Biochemist: The target is ribonuclease HII from Bacteroidota.

Target sequence: MTPGKTKKNSAKTSLQRLEDGILWAGVDEAGRGCLAGPVCAAAVILPDRLPEELINGLNDSKKLSEKVRYKLRPLIEQYATSWAIGWASAREVDELNILQATFLSMHRAIDNLSIRPQMLAIDGNRFKPCSQEIIHKCFVGGDARYYEIAAASILAKTYRDDYMMQIDLEYPDYQWAQNKGYPTLSHKKTIFSLGKTKYHRKSFNCAIQLNIFE

Starting minibinder: MSLEERLEIVEKAMVKDLKKLFKIFLKKMKKAVKKALKKAEKGEFDEKGKEEFKDDVENVIEQYEIESDIIFKIYGELMMEQIEKEKKKLQ

In silico complex, binder last:
């Protein structure tokens, strides 16, 4: 084995901390492309020093199963300097639109932080400034690049999944415990046969053409 | 009906739905432009008006991207369903 081949393999992704000396909150959302349920955003402020288990777990985040995400959530909650969740309901998605509802969920998450960050690190390429006027930077694929955004991604996803599993009890035919409100063929077929619920985004195209083979 | 015929039917349904979505996209984009033009006529197309226009355009684009992705995913899954049905007939 030569050092050059080892160097190529060692160039694979490792998360990094956002700029030292600034109190950053990482921000990400989940559920933007769903037919049903809310958009969930999380904001996370991490301490300078992280436990090794959290470092190692977050660096494996691209391979995350549902089980691994739920394993990491309590570690993030325990060790984060501050974290918070913000929601935008399916009705708010319909009243605004998906982009503005996503911003609303992010703003709510940021507003719910117990500590005011100096800067926001937003996953993606778009953000509307908060009323608090905190300076922000957008990082495309930021959840794969920075610990703060990766932690926010995990919190947003797991809290939203919990919400979807909870409302699945109310409307079990839509199988939200499995699909989490995302567009699957079975989800669309159920909407066609049983209709939309109060949790469906009425502004989204939720139906398929029935009997296209007749 | 052959698998090929069933897949062709699915493709045509997908194209029909994509065409409908694109017409809605164009209508919403036209509405955003008309709104900006009305503000310009009133002398209200300043920095705030320009930012509002950018927001309107980005909102229309974002919704179109999401809904077109939904269409591709659903019809892709439907095509796979037809393929799996054909495999079972051959067993």
């Amino acid at each position: 084995m030569t050092p050059g081949k080892t160097k190529k393999n060692s160039a694979k992704t490792s998360l990094q901390r956002l700029e030292d000396g600034i109190l950053w909150a990482g921000v990400d959302e989940a559920g933007r492309g769903c037919l049903a349920g809310p958009v969930c955003a999380a904001a996370v402020i991490l301490p300078d020093r992280l436990p090794e288990e959290l470092i190692n777990g977050l660096n494996d985040s691209k391979k995350l199963s549902e089980k691994v995400r739920y394993k990491l959530r309590p570690l993030i909650e325990q060790y984060a300097t501050s974290w918070a969740i913000g929601w935008a309901s399916a009705r708010e998605v319909d009243e605004l639109n998906i982009l503005q509802a996503t911003f609303l969920s992010m703003h709510r998450a940021i507003d719910n932080l117990s500590i005011r960050p100096q800067m926001l690190a937003i996953d993606g390429n778009r953000f509307k400034p908060c009323s608090q006027e905190i300076i922000h930077k957008c990082f495309v694929g930021g959840d794969a690049r920075y610990y703060e955004i990766a932690a926010a991604s995990i919190l947003a996803k797991t809290y939203r999944d919990d919400y979807m599993m909870q409302i699945d009890l109310e409307y079990p035919d839509y199988q939200w415990a499995q699909n989490k409100g995302y567009p699957t063929l079975s989800h669309k077929k159920t909407i066609f046969s049983l209709g939309k619920t109060k949790y469906h985004r009425k502004s989204f195209n939720c139906a398929i053409q029935l009997n296209i083979f007749e | 009906m052959s698998l090929e015929e069933r897949l062709e039917i699915v493709e045509k349904a997908m194209v029909k739905d994509l065409k409908k979505l694109f017409k809605i996209f164009l209508k919403k984009m036209k509405k955003a432009v008309k709104k900006a033009l009305k503000k310009a006529e009133k002398g209200e197309f300043d920095e705030k008006g320009k930012e509002e226009f950018k927001d309107d355009v980005e909102n229309v684009i974002e919704q179109y991207e999401i809904e077109s992705d939904i269409i591709f995913k659903i019809y892709g899954e439907l095509m796979m369903e037809q393929i799996e049905k054909e495999k079972k007939k051959l067993q």

Structural biologist: All structures and binding effects here are computed predictions, not measurements.

Biochemist: What happens if the binder takes E to L at position 4 and S to A at position 68?

Structural biologist: Neither original residue steadily touches the target. The mutant scores level with the starting design, which stays. The replacements make no steady contact either, which probably explains the tie.

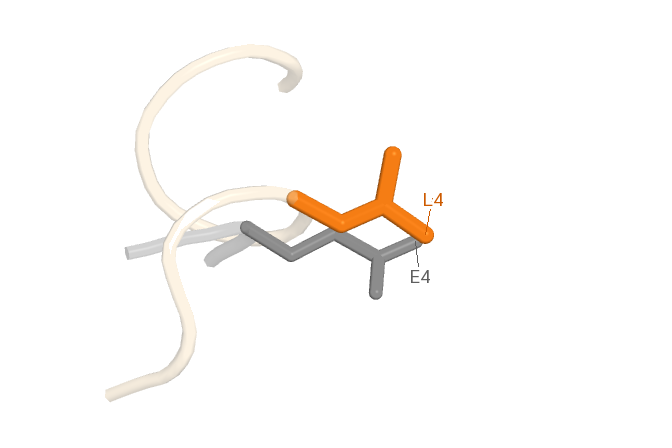
Binder E to L at position 4, with no target residue close enough to draw; close-ups show old side chains in gray, new ones in orange and target residues in blue. Dashes in these pictures mark polar contacts in a single prediction; the text counts only contacts that most of the models share.

Biochemist: And A to Y at position 13, N to G at 59 and E to L at 67?

Structural biologist: A13 contacts target Q209 and I212, N59 hydrogen-bonds to target Q100, and E67 grazes target S203 to N205. This set is predicted to diminish binding. Y13 keeps both neighbors and L67 meets target F204, but the hydrogen bonds from 13 and 59 disappear, a possible cost.

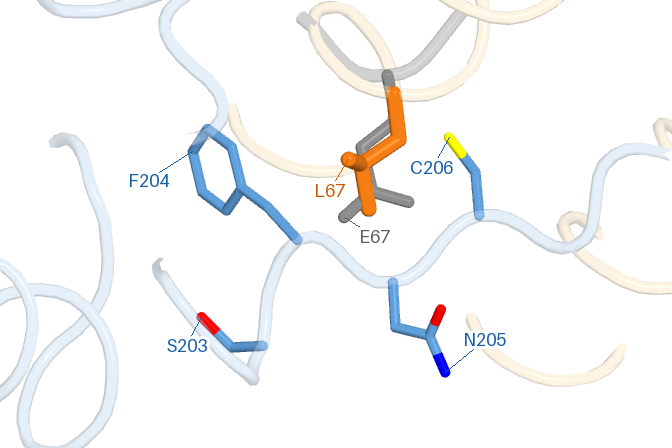
Binder E to L at position 67, beside target S203, F204, N205 and C206.

Biochemist: How about A to E at position 13, D to Q at 55 and Q to F at 63?

Structural biologist: A13 lies against target I212, D55 brushes target Q100 and K128, and Q63 rests on target F204. The mutant underperforms in silico. Q55 bonds to target Q100, but that may not offset F63 losing contact and E13 putting a charge beside a hydrophobic residue.

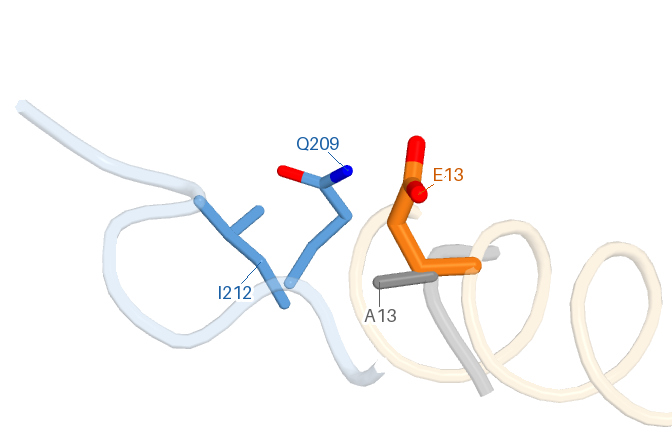
Binder A to E at position 13, near target Q209 and I212.

Biochemist: What about I to N at position 9, I to A at 70 and E to F at 77?

Structural biologist: I9 touches target I212 and F213, I70 touches target L35 and P183, and E77 bonds to target L185's backbone. The mutant scores about even, so the starting design stands. A70 retains only P183 and F77 loses contact, though N9's new bond to the I212 backbone may compensate.

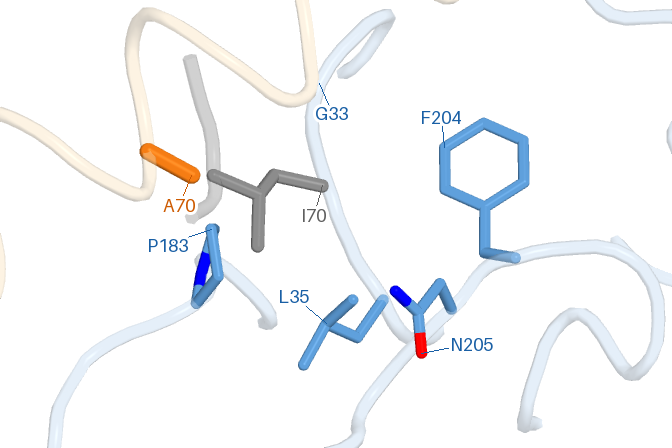
Binder I to A at position 70, near target G33, L35, P183 and F204.

Biochemist: Suppose we take Q to V at position 63, I to L at 71 and Y to T at 75?

Structural biologist: Q63 meets target F204, I71 has no steady partner, and Y75 skims target Q209. This mutant scores below the starting design. L71 reaches target I208, but V63 leaves F204 and binder I66 leaves target R32, suggesting looser packing along the second helix.

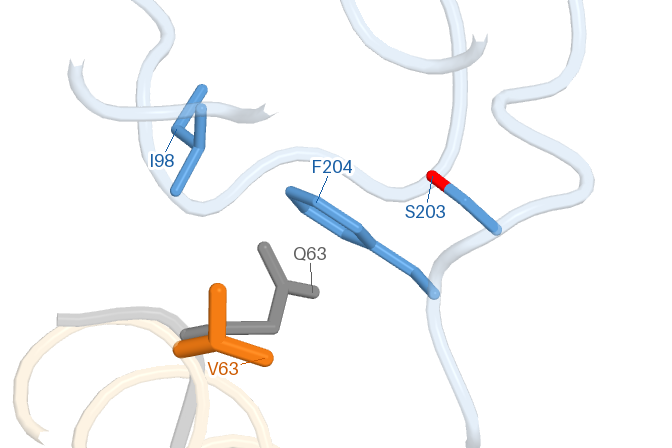
Binder Q to V at position 63, with target I98, S203 and F204.

Biochemist: And E to D at positions 62 and 77, with L to Q at 78?

Structural biologist: E62 forms salt bridges with target R32 and R126, while E77 and L78 cover target L185. The combination is predicted to diminish binding. D62 keeps only the R32 bridge, D77 and Q78 largely release L185, and binder E81 loses its bridge to target K189. Any of these losses could contribute.

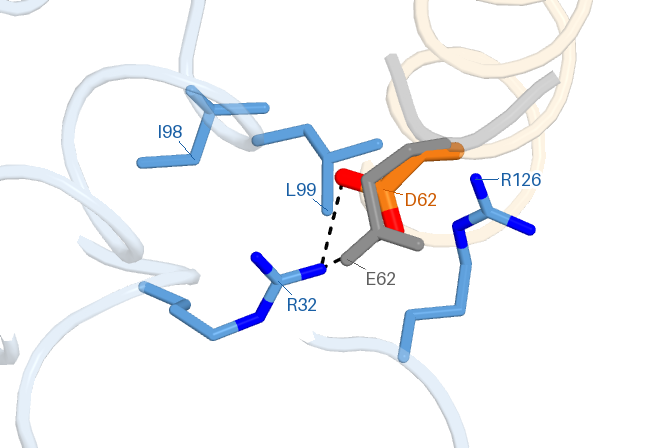
Binder E to D at position 62, with target R32, L99 and R126.

Biochemist: What does E to D at both positions 58 and 62 do?

Structural biologist: E58 pairs with target R126, and E62 with both arginines. This mutant outperforms the start in silico and becomes the best design so far. D58 bridges and lies against R126, D62 bridges R32, and binder E67 gains a bond to target N205's backbone. Shorter acids may seat the helix better, which shifts suspicion for the previous result toward positions 77 and 78.

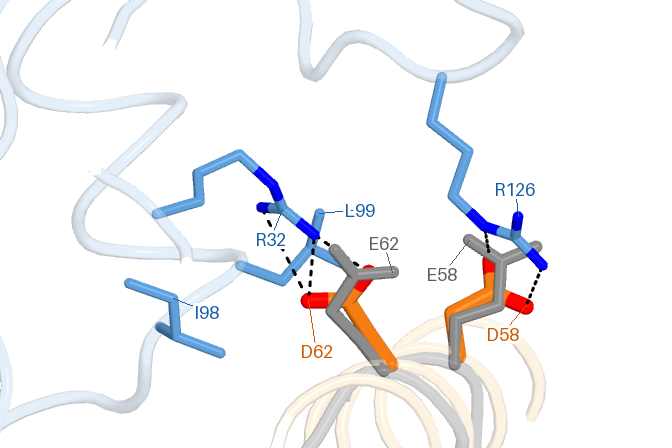
Binder E to D at positions 58 and 62, facing target R32, L99 and R126.

Biochemist: From there, what about V to F at position 10, A to M at 13 and E to M at 81?

Structural biologist: V10 and A13 rest on target I212, V10 also on F213, and E81 bridges target K189. The mutant scores below the best design so far. M81 trades the bridge for contact with target L185, while F10 and binder I9 lose the I212–F213 patch. Extra bulk may displace the first helix.

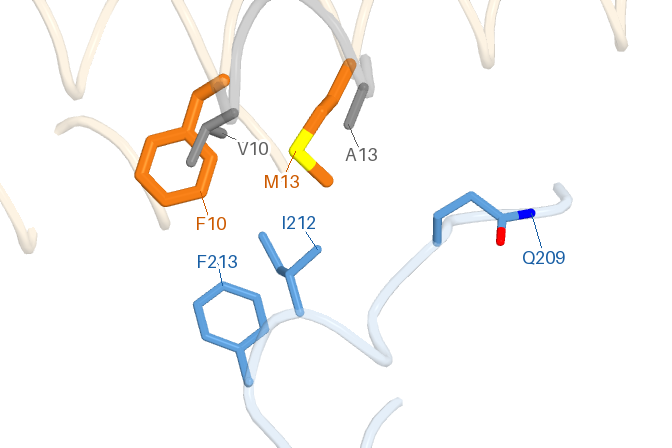
Binder V to F at position 10 and A to M at 13, near target I212 and F213.

Biochemist: And V to I at position 10, I to K at 24, N to A at 59 and D to E at 62?

Structural biologist: V10 touches target I212 and F213, I24 grazes target N205, N59 bonds to target Q100, and D62 bridges target R32. Predicted binding is essentially unchanged, and nothing is carried forward. I10 keeps F213, E62 keeps the bridge, and A59 swaps its bond for contact with target L99, perhaps an even exchange.

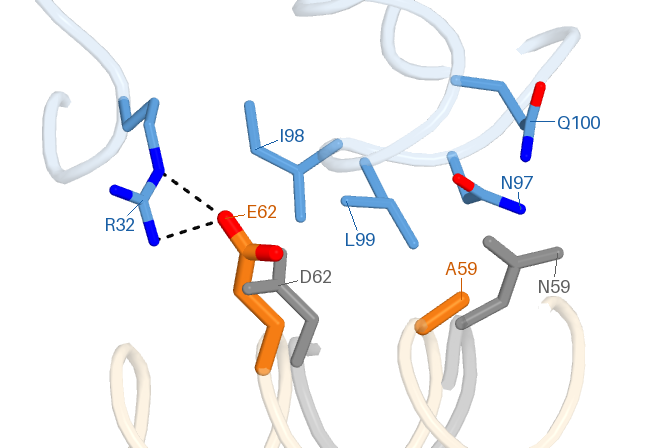
Binder N to A at position 59 and D to E at 62, with target R32, L99 and Q100.

Biochemist: How about N to H at position 59, D to S at 62 and E to L at 81?

Structural biologist: These residues bond to target Q100, R32 and K189, respectively. The mutant is predicted to diminish binding sharply. H59 bonds to target N97 instead, but both salt bridges vanish. Leaving those positive target residues without acidic partners is a likely cause.

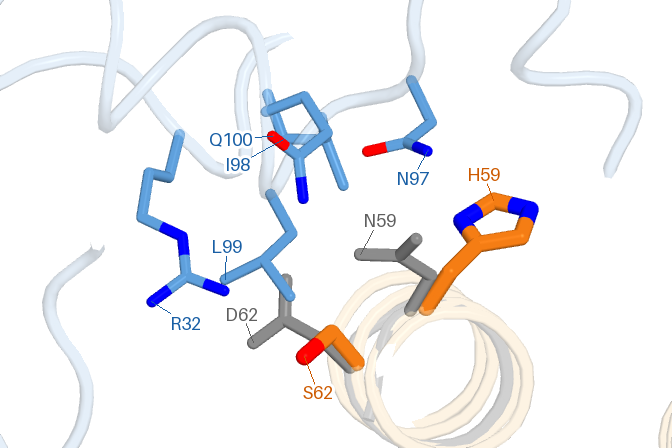
Binder N to H at position 59 and D to S at 62, with target R32, N97 and Q100.

Biochemist: What about I to K at position 9, D to A at 17, I to M at 70 and F to K at 72?

Structural biologist: I9 touches target I212 and F213, D17 bonds to target Q209, I70 sits among target L35, P183, F204 and C206, and F72 has no steady partner. The set is predicted to boost binding, and all four mutations are kept. K9 retains F213, A17 gives up the bond, and K72 stays off the target. Flexible M70 additionally reaches target G33 and C34, which may help, though its effect isn't isolated.

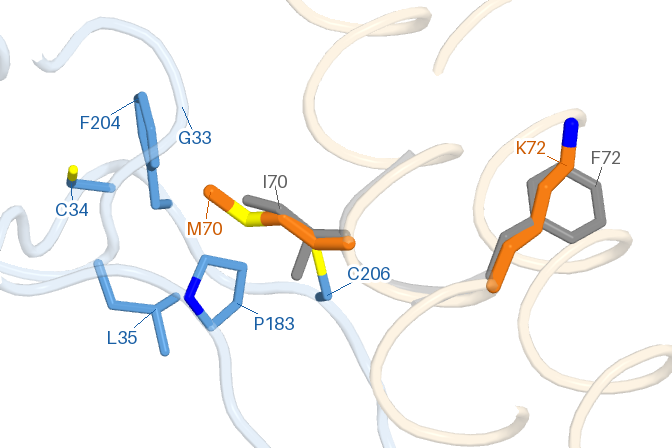
Binder I to M at position 70, among target G33, C34, L35, P183, F204 and C206.

Biochemist: And D to S at position 58, I to R at 71 and I to E at 74?

Structural biologist: D58 bridges target R126, both isoleucines touch target I208, and I74 also meets target P183 and K188. This mutant scores far below the best design so far. E74 gains a bridge to K188, but R71 brings a like charge near that lysine. Losing the R126 bridge and the hydrophobic cover on I208 probably adds to the cost.

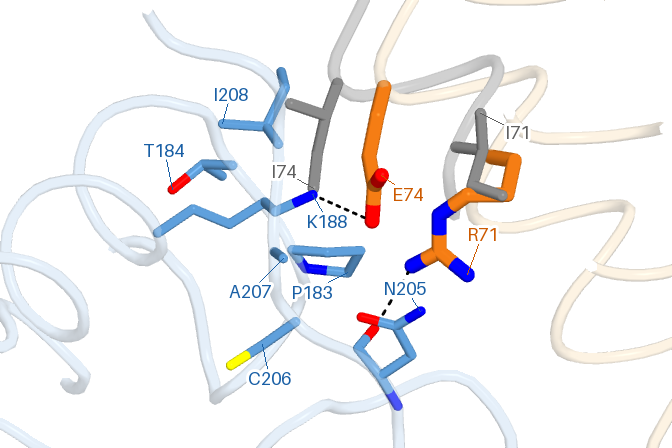
Binder I to R at position 71 and I to E at 74, near target P183, K188 and I208.

Biochemist: Suppose we combine A to R at position 13, Q to M at 63, I to M at 71 and E to Q at 77?

Structural biologist: In order, they contact target I212, F204, I208 and L185. The mutant underperforms badly in silico. M63 and Q77 keep those partners, but M71 loses I208, and binder R6 and V10 leave target F213. Long, charged R13 may unsettle the first helix.

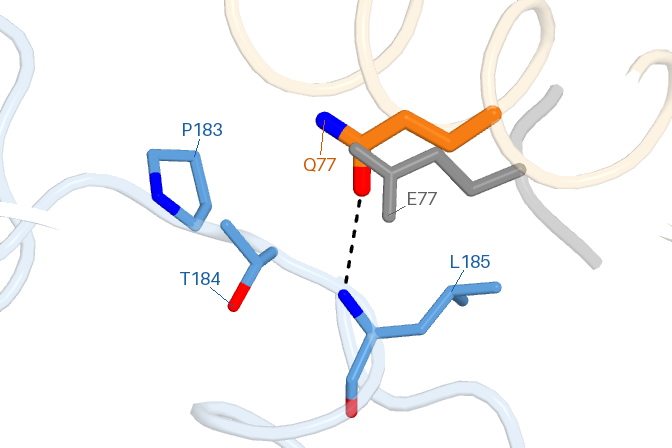
Binder E to Q at position 77, beside target P183, T184 and L185.

Biochemist: What about V to I at position 10, N to S at 59 and M to I at 70?

Structural biologist: V10 touches target I212 and F213, N59 bonds to target Q100, and M70 lies by target G33, L35 and P183. The mutant scores above the best design so far and replaces it. I10 keeps both partners, and small, polar S59 bonds to target N97 as well as Q100, a plausible gain. I70 gives up target G33 and C34, so methionine's extra reach seems dispensable.

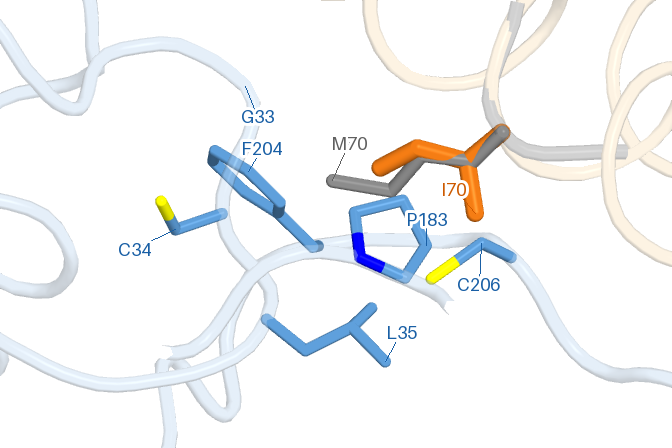
Binder M to I at position 70, among target G33, C34, L35, P183, F204 and C206.

Biochemist: And Q to M at position 63, E to D at 67, I to R at 71 and I to V at 74?

Structural biologist: Q63 bonds to target I98's backbone, E67 bonds to target N205, and both isoleucines touch target I208. The mutant underperforms severely in silico. Its placement is too uncertain to read contacts from, so they cannot explain the result.

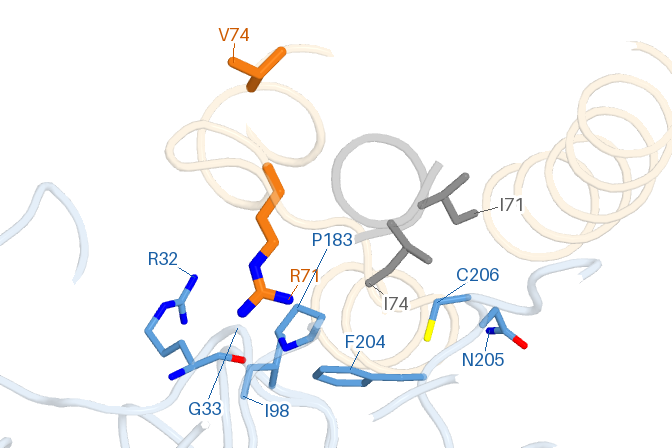
Binder I to R at position 71 and I to V at 74, laid onto the earlier design's pose near target P183, F204, N205 and C206.

Biochemist: How about I to W at position 70, Y to Q at 75 and E to F at 77?

Structural biologist: I70 touches target L35, P183, F204 and C206, Y75 contacts target I208 and Q209, and E77 bonds to target L185's backbone. These mutations are predicted to diminish binding greatly. W70 bonds to target G33's backbone but abandons L35, F204 and C206, Q75 loses contact, and F77 loses the bond. Since an earlier mutant tolerates F77, tryptophan's bulk and the missing tyrosine are likelier causes.

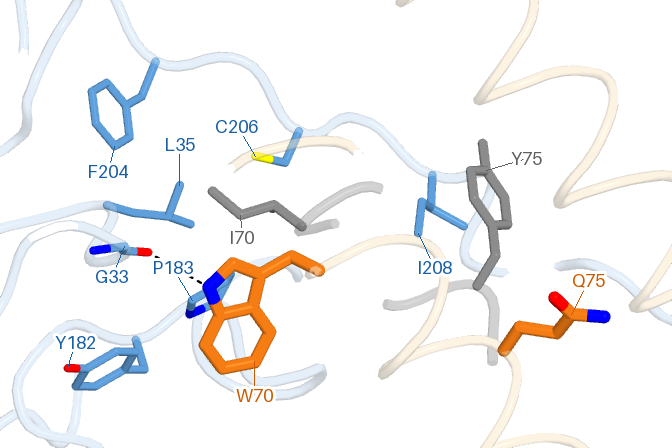
Binder I to W at position 70 and Y to Q at 75, near target G33, P183, F204 and I208.

Biochemist: Which design is best overall?

Structural biologist: The one carrying K9, I10, A17, D58, S59, D62 and K72. It scores far above the start, with a confidently predicted interface.

Final sequence: MSLEERLEKIEKAMVKALKKLFKIFLKKMKKAVKKALKKAEKGEFDEKGKEEFKDDVDSVIDQYEIESDIIKKIYGELMMEQIEKEKKKLQ

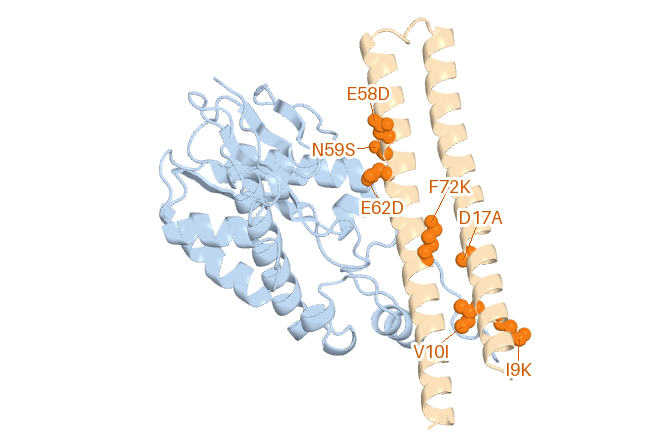
The final complex, with the target pale blue, the binder pale orange and side chains that differ from the start as orange spheres.

Biochemist: So what does this target want from a binder?

Structural biologist: The predictions favor acids at binder positions 58, 62 and 81, facing target R126, R32 and K189. Serine suits 59, beside target N97 and Q100, while Q63, E67 and E77 offer hydrogen bonds to the target's backbone. Aliphatic side chains at 66, 70, 71, 74 and 78, together with Y75, cover target F204, P183, I208 and L185. On the first helix, valine or isoleucine at 10 and alanine at 13 fit target I212 and F213.

Although the mutations come in groups, the predictions argue against removing those acids, adding charge at 13, 71 or 74, and placing bulky rings at 10, 13, 63 or 70.